# Side-chain replacements in a nanobody against a SPATA6 N-terminal domain-containing protein

Target sequence: MSRKAFHIGIDLDIHAVSCPGVWLCPKGDTMLRISMLSASAHTKRVEPSFPLLFHESFHFRKTLTGITSLAGLQAELARRLVHIQLVQWQVHGCRCVLLASFCSPLSELLYPQPASRGLVAGVDVDLLMEPTPCFPHFLERKTKYEACC

Starting nanobody sequence: QVQLVESGGGLVQTGGSLRLSCAASGRFLSYLATGWFRQAPGKEREFVSSINWLGDSTFYANSVKGRFTISRDNAKNTVYLQMNSLKAEDTAVYYCAASFIEDDDGMREEDADYWGQGTQVTVSS

Folding the sequences together gives this model.
């Protein structure tokens, strides 16, 4: 039985992360980490002052085998997760803290509504990241995380 | 806001295998670094293994390298420790820990934000 393969390509352009009125610890640079299509990448490190200006592009490619229909492709894309993490490096040593995160099925990022269109999307979106207890003004763990700021 | 529950401990003979599970519930589950520590009677708790936030980097204590494998299943929010070729010195209570902090040398005990209750592993000859 011959098997078909789907070659999927995603180009992710990251412009900025903004959070008006919030001041990060000045002692550590920030970075985004991206996990998509079983691959990972990261931005350069930037100074910890919002807006965090990255202006970087990432190119993820994957060949999906064992999928014989477009419905099967949609199901596979719904199963695969996109992870984006905002981290800040601490002074001294190679330690970083997770400040905020975004996680979504890939299909929801590409097709946020029931789609009547094709599988290719070029969208410009604002993604809402969820802050962690390490983010400034979070109400818990003050002693441990206040040492950063 | 995060609860960790270990399972899979028990009694096993030298050379045997066990798989420990650390099931997490609550928020931020896919974003936490997760690790295993162990404490034998009368000894300090020691690092065993950890896996970073994305699951793409793993770390092992020298005493367990080649015998233990850490992995994660994001669909089940569970981290596993596969323990093979078990020795008497592996007898301990094994604790799962989770942290918002990642270190290039694996998880440090003082950085753990959440701890499980522990599961006993006993290796007999």
């Amino acid at each position: 039985m011959s098997r078909k393969a789907f070659h999927i390509g995603i180009d992710l352009d990251i412009h900025a992360v903004s959070c008006p009125g919030v001041w990060l610890c000045p002692k550590g640079d920030t970075m985004l980490r991206i996990s998509m299509l079983s691959a990972s990448a990261h931005t350069k490190r930037v100074e910890p002052s919002f807006p965090l200006l990255f202006h970087e592009s990432f190119h993820f490619r994957k060949t999906l085998t064992g999928i014989t229909s477009l419905a099967g492709l949609q199901a596979e894309l719904a199963r695969r997760l996109v992870h984006i993490q905002l981290v800040q490096w601490q002074v001294h040593g190679c330690r970083c803290v997770l400040l905020a995160s975004f996680c979504s099925p890939l299909s929801e990022l590409l097709y946020p509504q029931p789609a009547s269109r094709g599988l290719v999307a070029g969208v410009d979106v604002d993604l809402l990241m969820e802050p962690t207890p390490c983010f400034p003004h979070f109400l818990e763990r003050k002693t441990k995380y206040e040492a950063c700021c | 806001q995060v609860q960790l529950v270990e399972s899979g401990g028990g009694l096993v003979q030298t050379g045997g295998s066990l798989r420990l599970s650390c099931a997490a519930s609550g928020r931020f589950l896919s974003y936490l670094a997760t690790g295993w520590f162990r404490q034998a009677p009368g000894k300090e708790r020691e690092f065993v293994s950890s896996i970073n936030w994305l699951g793409d980097s793993t770390f092992y204590a020298n005493s367990v390298k080649g015998r233990f494998t850490i992995s994660r299943d994001n669909a089940k929010n569970t981290v596993y420790l596969q323990m093979n070729s078990l020795k008497a010195e592996d007898t301990a209570v094994y604790y799962c820990a989770a942290s918002f902090i990642e270190d290039d040398d694996g998880m440090r005990e003082e950085d753990a934000d959440y701890w499980g209750q522990g599961t006993q592993v006993t290796v007999s000859s």

The target is the spermatogenesis-associated protein 6 N-terminal domain-containing protein from Proconiini, a group of leafhoppers; the chain shown may be one domain of it. The binder is a single-domain antibody (VHH) of 125 residues, numbered sequentially along the chain rather than by an antibody scheme. Structures and effects alike come from computation on modelled interfaces; none has been measured.

The target site is built largely from strands, with R33, S35, S40, H83, Q85 and the run R95 to L98 among its residues, flanked by loop residues C94, T132, P133 and C134. It offers basic side chains (R33, R95), a hydrophobic patch (L98, P133) and exposed strand backbone.

In the starting model, binder CDR3 lies along that strand: F100, E102 and D104 form backbone-to-backbone hydrogen bonds with target L98, C96 and C94. The F100 side chain rests against L98, T132, P133 and C134, and I101 against R95. Acidic binder residues face basic target ones: E102 pairs with R33, D111 with R95, and D113 with K144. From CDR1, R27 pairs with target E130, F28 lies near T132 and P133, and the Y31 side chain hydrogen-bonds to the backbone of C103. From CDR2, W53 meets Q85, and L54 meets R33 and S40.

Each mutant below is built on the incumbent, the best design up to that point.

## 1. R27→M, I101→T, D104→Y

The predicted grip of the R27→M, I101→T, D104→Y variant on the target loosens, and the starting design remains the incumbent. In the incumbent, R27 forms a salt bridge with target E130, I101 lies against R95, and D104 contacts C94 through both backbone and side chain. The mutant's modelled placement is too uncertain for its new contacts to be read. Methionine cannot supply R27's positive charge, which may contribute, but the three replacements are not separated.

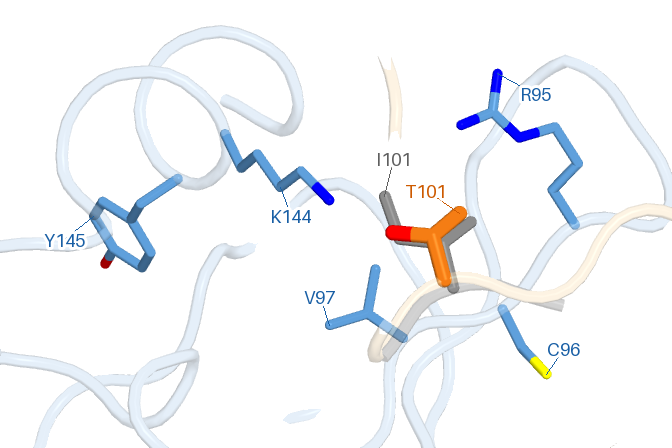
Close-up of I101→T near target residues R95, C96 and V97, with the old side chain gray, the new one orange and the target's residues blue. Dashes in these pictures mark polar contacts in a single prediction; the text counts only contacts that most of the models share.

## 2. A33→P, E102→Q, D113→H

Once A33→P, E102→Q and D113→H are made, the interaction with the target is predicted to be strengthened, and this mutant becomes the incumbent. Residue 33, in CDR1, has no steady target contact before or after. Q102 loses the salt bridge to target R33 but keeps the backbone pairing with C96. H113 gives up D113's contacts with K144 and Y145 for a light touch on C134. The binder also shifts: Y31 now lies against L81 and H83, with its backbone hydrogen-bonded to Q85, and W53 reaches R33 and S35 as well as Q85. These new contacts may outweigh the lost charge pairs, though no single replacement can be credited.

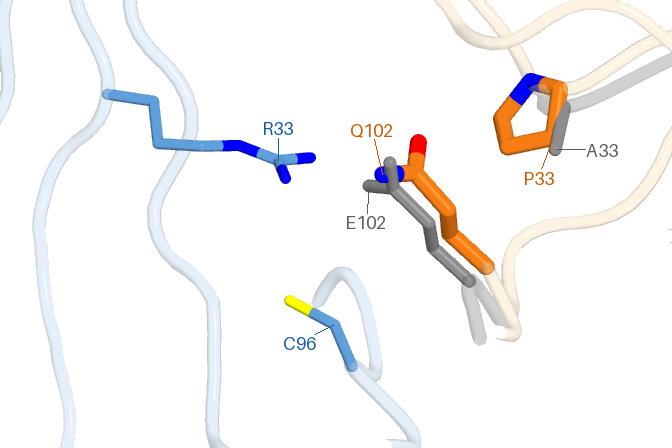
Close-up of E102→Q and A33→P, with target residues R33 and C96.

## 3. L54→V, D111→P

Following L54→V and D111→P, this binder is predicted to bind the target more weakly, so the incumbent stays. At position 54 in CDR2, leucine and valine make the same slight contact with target S35 and S40. The visible change is in CDR3, where D111 forms a salt bridge with R95 and P111 has no steady contact. Proline has no charge to offer R95 and also stiffens the loop; either could matter, although the pair of replacements leaves the cause open.

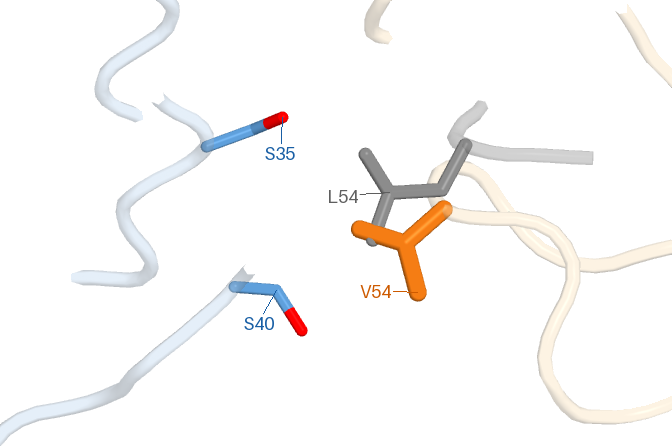
Close-up of L54→V beside target residues S35 and S40.

## 4. Y31→S

Carrying Y31→S, the binder is probably a weaker binder than the incumbent, which is kept. Here one replacement stands alone. Y31, in CDR1, lies against target L81 and H83, and its backbone hydrogen-bonds to Q85. S31 has only slight contact with H83 and Q85. Serine is much smaller than tyrosine and has no ring, so the likely cost is lost contact surface.

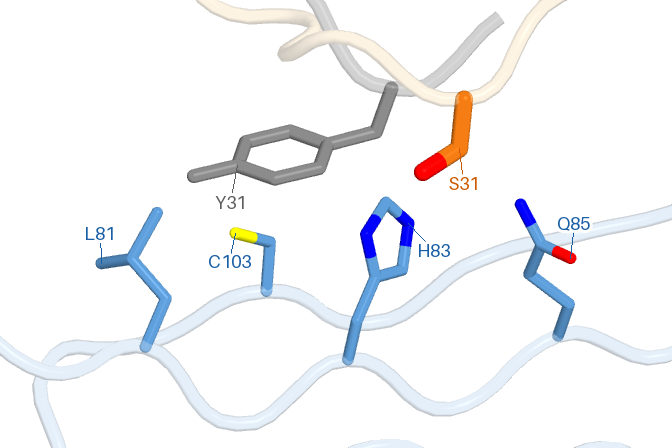
Close-up of Y31→S, with target residues L81, H83, Q85 and C103.

## 5. F100→I, I101→M, Q102→Y

The predicted grip of the F100→I, I101→M, Q102→Y variant on the target loosens greatly, and the incumbent is unchanged. These three neighbors form the center of CDR3. In the incumbent, F100 covers L98, T132 and P133 while its backbone pairs with L98; I101 lies against R95; and the backbone of Q102 pairs with C96. The mutant's placement is not modelled reliably enough to say which contacts survive. Isoleucine is hydrophobic but lacks phenylalanine's flat ring, which may suit this patch less well. The other two changes could contribute equally.

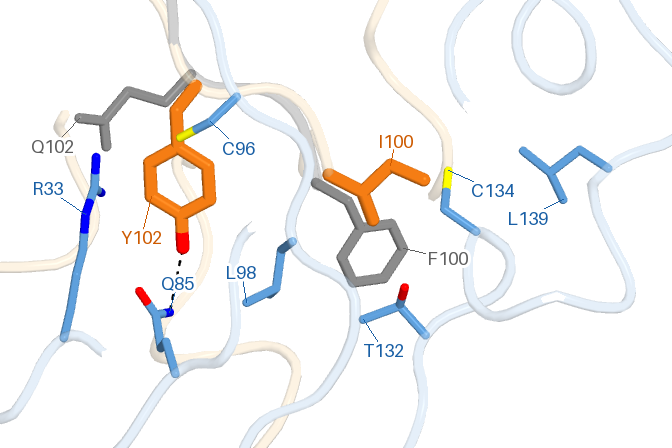
Close-up of F100→I and Q102→Y, with target residues including C96, L98, T132 and C134.

## 6. Y31→E, W53→F, Q102→L

Once Y31→E, W53→F and Q102→L are made, the interaction with the target is predicted to be undermined, and the incumbent stands. E31 is well occupied: it hydrogen-bonds to target H83 and S101, and its backbone keeps the bond to Q85. L102 retains the backbone pairing with C96 and adds side-chain contact there. F53, however, meets H83 and Q85, without W53's contacts to R33 and S35. Elsewhere, binder R27 regains its salt bridge with E130, while F100 gains C134 but loses L98. Phenylalanine is smaller than tryptophan, so reduced coverage at position 53 is one possible reason.

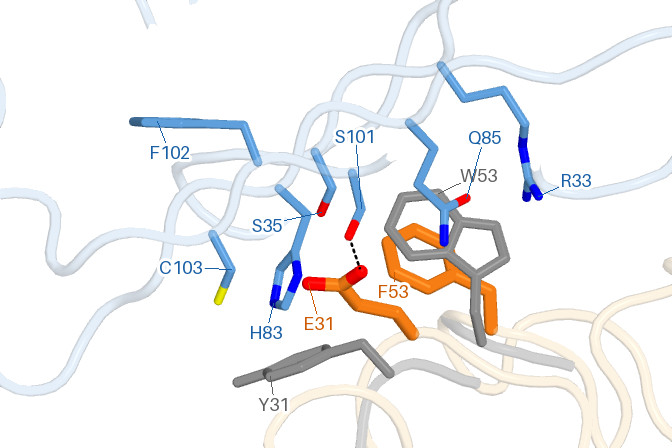
Close-up of Y31→E and W53→F, with target residues including R33, S35, H83, Q85 and S101.

## 7. F100→G, D104→Q

Following F100→G and D104→Q, this binder is predicted to bind the target more weakly, and the incumbent is retained. G100 preserves the backbone hydrogen bond with target L98 but loses the side-chain contacts with L98, T132 and P133. Q104 does the reverse, staying against C94 while its backbone pairing there disappears. Binder Y114 newly meets P133. Glycine has no side chain with which to cover the hydrophobic patch, a probable part of the cost, but the change at 104 may share it.

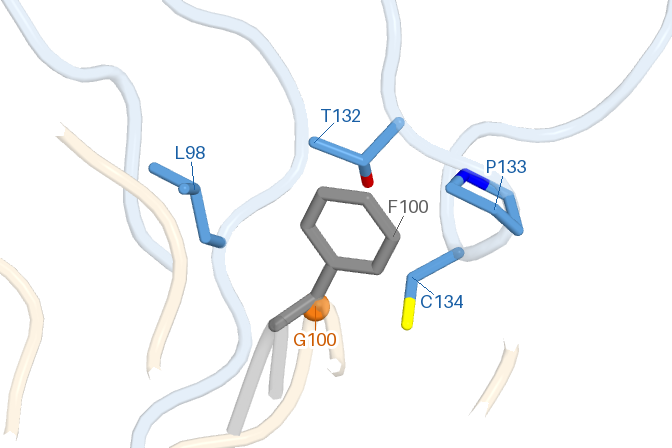
Close-up of F100→G, with target residues L98, T132, P133 and C134.

## 8. Y31→L, W53→D, R108→E

Carrying Y31→L, W53→D and R108→E, the binder is probably a weaker binder than the incumbent, which remains in place. L31 keeps contact with target H83 but loses L81 and the backbone bond to Q85. D53 forms a salt bridge with R33 and a hydrogen bond to Q85. R108 sits near the like-charged R95; E108 removes that clash of charge but finds no steady contact of its own. The backbone pairing of D104 with C94 is also lost. The new charge pair at 53 may not repay the loss of tryptophan's broad aromatic surface, though the changes cannot be told apart.

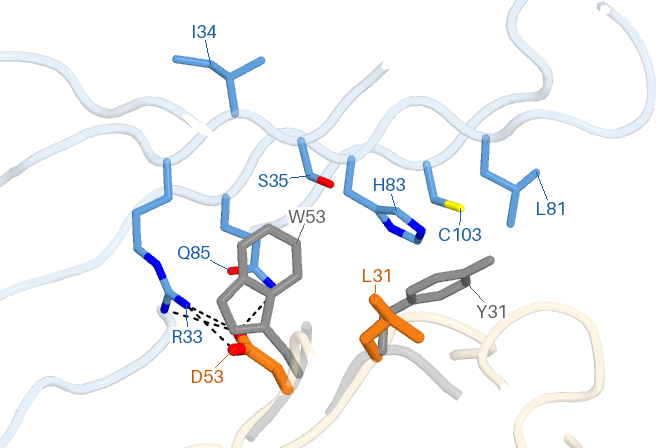
Close-up of Y31→L and W53→D, with target residues including R33, S35, L81, H83 and Q85.

## 9. I101→D

The predicted grip of the I101→D variant on the target loosens greatly, and the incumbent carries on. I101 lies against target R95, so an acidic replacement might seem well matched to the arginine's positive charge. The model gives no dependable placement for the mutant, and thus no evidence that such a pair forms. A plausible reason is that a charged side chain fits poorly where a hydrophobic one sat, beside V97 as well as R95.

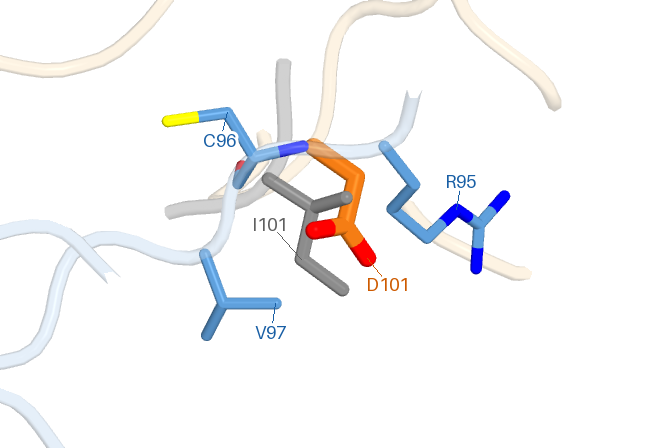
Close-up of I101→D, the variant laid onto the earlier design's pose, with target residues R95, C96 and V97.

## 10. Y31→L, I101→A

Once Y31→L and I101→A are made, the interaction with the target is predicted to be preserved about as in the incumbent, which is not replaced. L31 still lies against target H83, adds contact with Q85 and keeps the backbone hydrogen bond there, losing only L81. A101 moves from R95 to V97. Both new side chains are smaller but still nonpolar, which may be why the pair is tolerated. A cost at one position could also be hidden by a gain at the other.

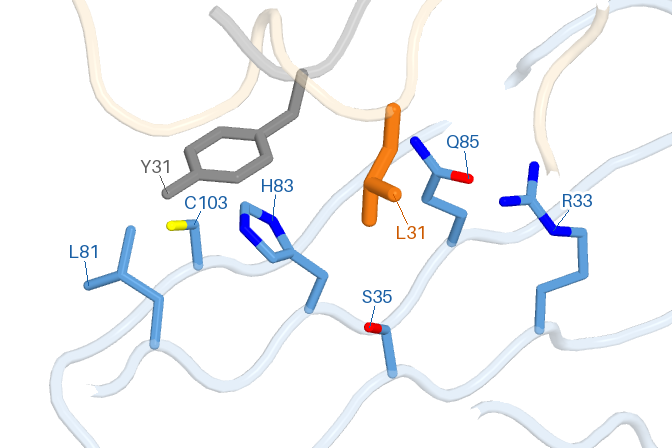
Close-up of Y31→L, with target residues including S35, L81, H83 and Q85.

## 11. F28→L, D111→G

Following F28→L and D111→G, this binder is predicted to bind the target about as strongly as before, and the incumbent is kept. F28, in CDR1, makes only slight contact with target S101, E130 and T132, and L28 makes none that lasts. G111 loses D111's salt bridge with R95. The contacts alone would suggest some weakening, and they do not explain why the result is level.

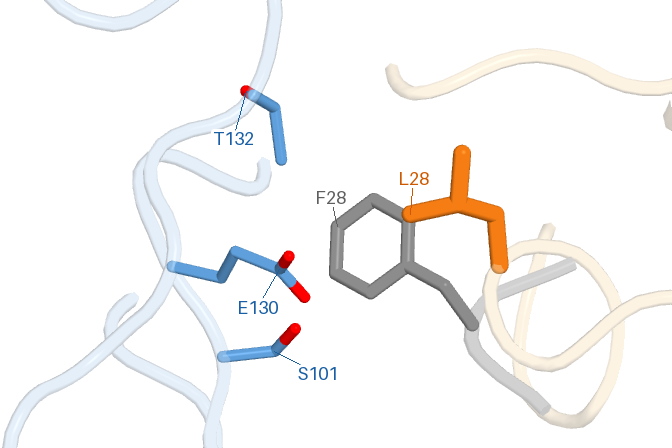
Close-up of F28→L, with target residues S101, E130 and T132.

## 12. W53→R, E109→P, H113→E

Carrying W53→R, E109→P and H113→E, the binder is probably a far weaker binder than the incumbent, which stays. W53 rests on target R33, S35 and Q85; E109 has no steady contact, and H113 only grazes C134. No reliable placement emerges for the mutant, so its contacts are unknown. R53 would exchange an aromatic surface for a positive charge near the target's own R33, a likely source of repulsion, but the other two replacements cannot be excluded.

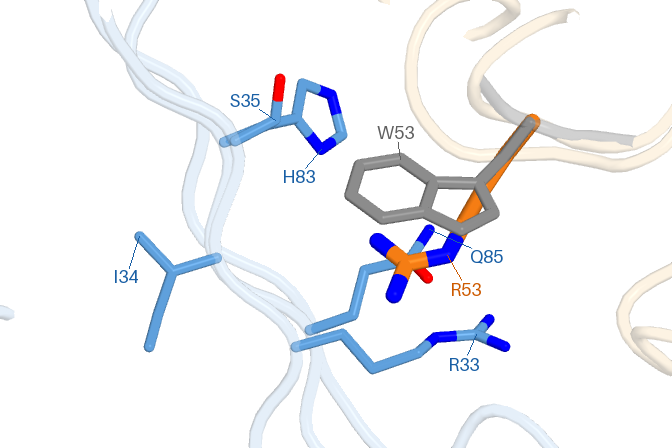
Close-up of W53→R, the variant laid onto the earlier design's pose, with target residues including R33, S35, H83 and Q85.

## 13. W53→L, F100→A, Q102→Y

The predicted grip of the W53→L, F100→A, Q102→Y variant on the target loosens greatly, leaving the incumbent as it was. L53 keeps only Q85 of W53's three target contacts. A100 retains the backbone bond to L98 and touches T132 and C134, but no longer covers L98 or P133 with its side chain. Y102 keeps its pairing with C96 and adds contact there. Y31 and D104 lose their backbone bonds to Q85 and C94, while Y114 gains P133. Two large aromatic side chains have become smaller ones, so lost surface is a reasonable explanation, though not one that can be divided among the replacements.

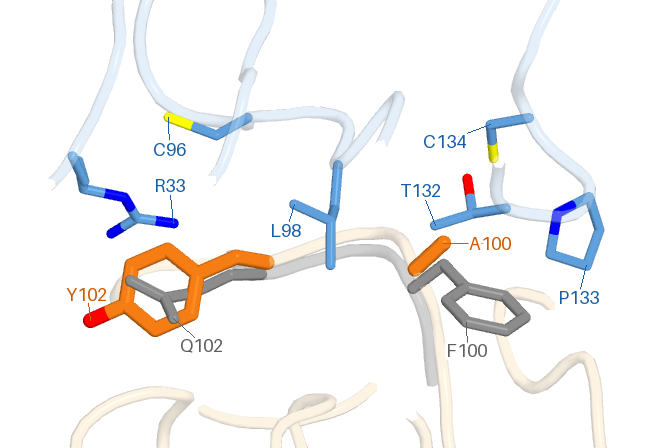
Close-up of F100→A and Q102→Y, with target residues including C96, L98, T132 and P133.

## 14. F100→D

Once F100→D is made, the interaction with the target is predicted to be severely undermined, and the incumbent remains. This replacement is tested alone. F100 covers L98, T132 and P133, and its backbone pairs with L98. The mutant has no trustworthy modelled placement, so the fate of that pairing is unknown. A small, negatively charged side chain is a poor match for a hydrophobic patch, which probably accounts for much of the loss.

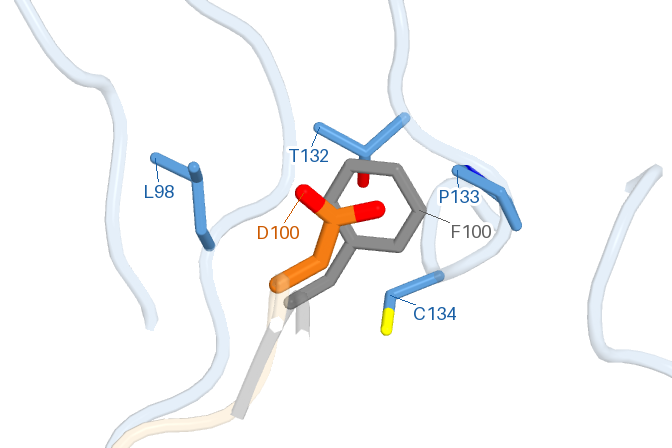
Close-up of F100→D, with target residues L98, T132, P133 and C134.

## 15. L54→N

Following L54→N, this binder is predicted to bind the target more strongly, and the mutant becomes the incumbent. L54 has only slight contact with target S35 and S40. N54 forms a hydrogen bond to S40, and the neighboring W53 gains contact with I34 and S40. A polar side chain beside a serine is a natural match, and as the only replacement here, it can be credited with the predicted gain.

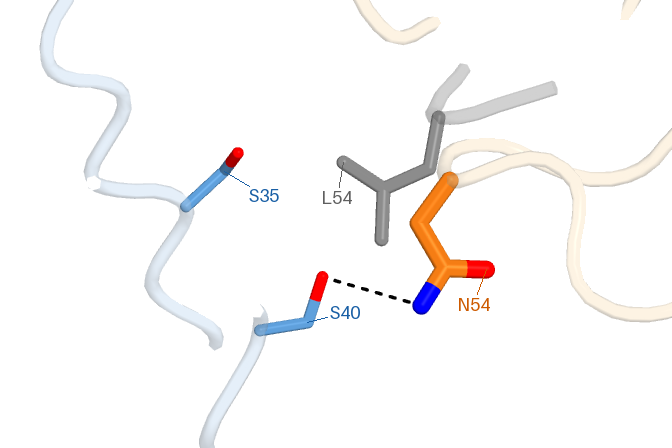
Close-up of L54→N, with target residues S35 and S40.

## 16. F28→I, D105→S

Carrying F28→I and D105→S, the binder is probably a stronger binder than the incumbent, and it takes over that role. F28 touches target H83, S101 and E130 only lightly, and I28 has no steady contact. Position 105, in CDR3, has none with either residue. The direct contacts therefore do not explain the gain, nor do they show which replacement brings it.

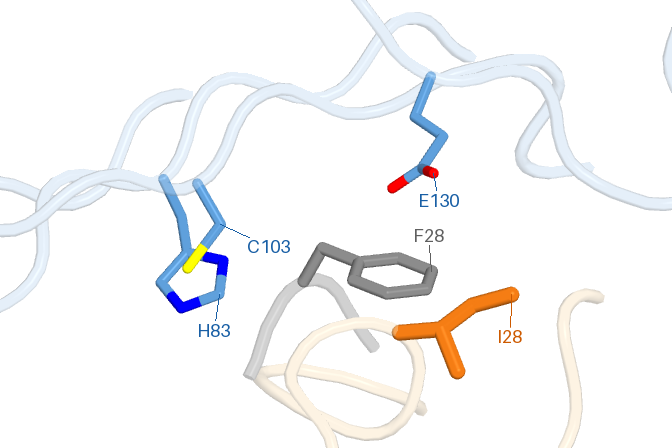
Close-up of F28→I, with target residues H83, C103 and E130.

## 17. D111→Y

The predicted grip of the D111→Y variant on the target loosens, and the incumbent is kept. Y111 still engages target R95, exchanging the salt bridge for a hydrogen bond and side-chain contact. Its neighbors change too: I101 gains R95 and C134, D103 loses its own salt bridge with R95, and D104 loses side-chain contact with C94. Tyrosine is bulkier than aspartate and uncharged, so the likely cost is the loss of both acidic partners of R95.

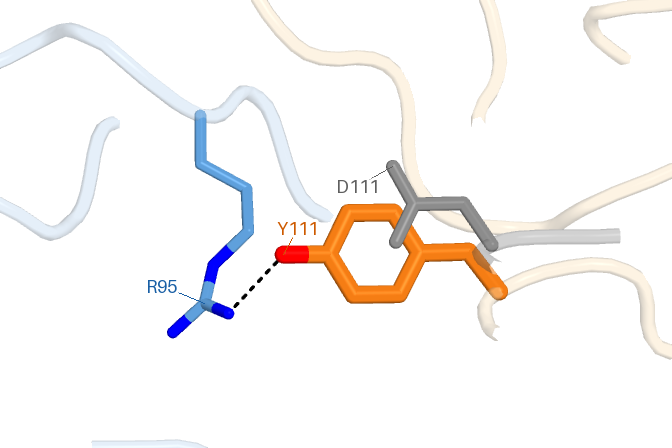
Close-up of D111→Y beside target residue R95.

## 18. S30→T, Y31→G, D103→N

Once S30→T, Y31→G and D103→N are made, the interaction with the target is predicted to be undermined, and the incumbent holds. T30 makes firmer contact with target H83 than S30 does. G31 loses everything Y31 provides: hydrogen bonds to S35 and, through the backbone, to Q85, plus contact with S35 and H83. N103 keeps a hydrogen bond to R95 but not the salt bridge, and N54 loses its bond to S40. The missing tyrosine side chain is a likely contributor, alongside the lost charge at 103.

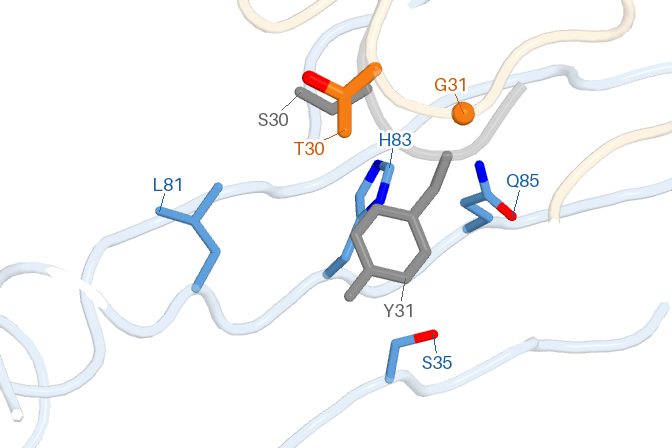
Close-up of Y31→G and S30→T, with target residues S35, L81, H83 and Q85.

## The final design

The best design overall is the mutant from section 16. It differs from the start by F28→I, A33→P, L54→N, E102→Q, D105→S and D113→H, and is predicted to bind far more strongly.

Final nanobody sequence: QVQLVESGGGLVQTGGSLRLSCAASGRILSYLPTGWFRQAPGKEREFVSSINWNGDSTFYANSVKGRFTISRDNAKNTVYLQMNSLKAEDTAVYYCAASFIQDDSGMREEDAHYWGQGTQVTVSS

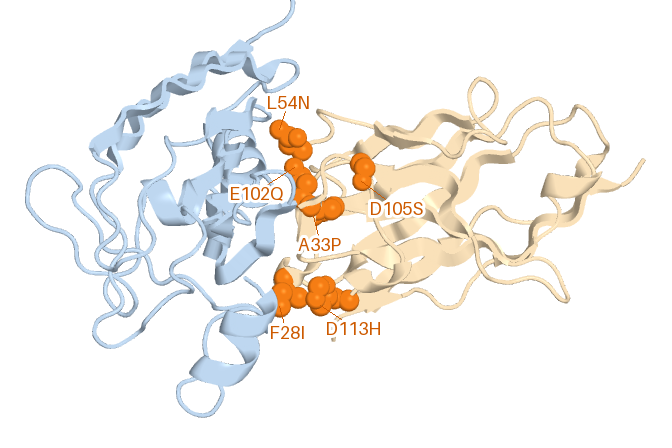
The whole final complex, target pale blue and binder pale orange, with the side chains that differ from the start shown as orange spheres.

## What this target wants from a binder

The predictions favor a CDR3 that runs along the target strand from C94 to L98, with binder residues 100, 102 and 104 pairing through their backbones. That pairing is not enough by itself: G100 and A100 keep the bond to L98, yet their mutants weaken.

Position 100 favors phenylalanine against L98, T132, P133 and C134. Aspartate alone is severely damaging there, and glycine, alanine and isoleucine all appear in weaker mutants, though always in company. Position 53 favors tryptophan: phenylalanine, leucine, aspartate and arginine each accompany a loss, again never alone. At 31, tyrosine is favored over serine, while leucine seems tolerable when paired with I101→A. Position 101 accepts alanine in that same pair but not a lone aspartate.

Position 54 favors a small polar side chain, with asparagine reaching S40. Acidic residues at 103 and 111 suit R95, and tyrosine at 111 costs strength. The 111 salt bridge may not be indispensable, however, since D111→G with F28→L comes out about level. At 102, glutamine serves in the final design without a salt bridge to R33.

The predictions advise against placing a charge at 100 or 101, or trimming the large aromatics at 53 and 100. They also caution against judging a replacement by its new contacts alone: E31, D53 and Y111 all find partners, yet their mutants are predicted to be weaker.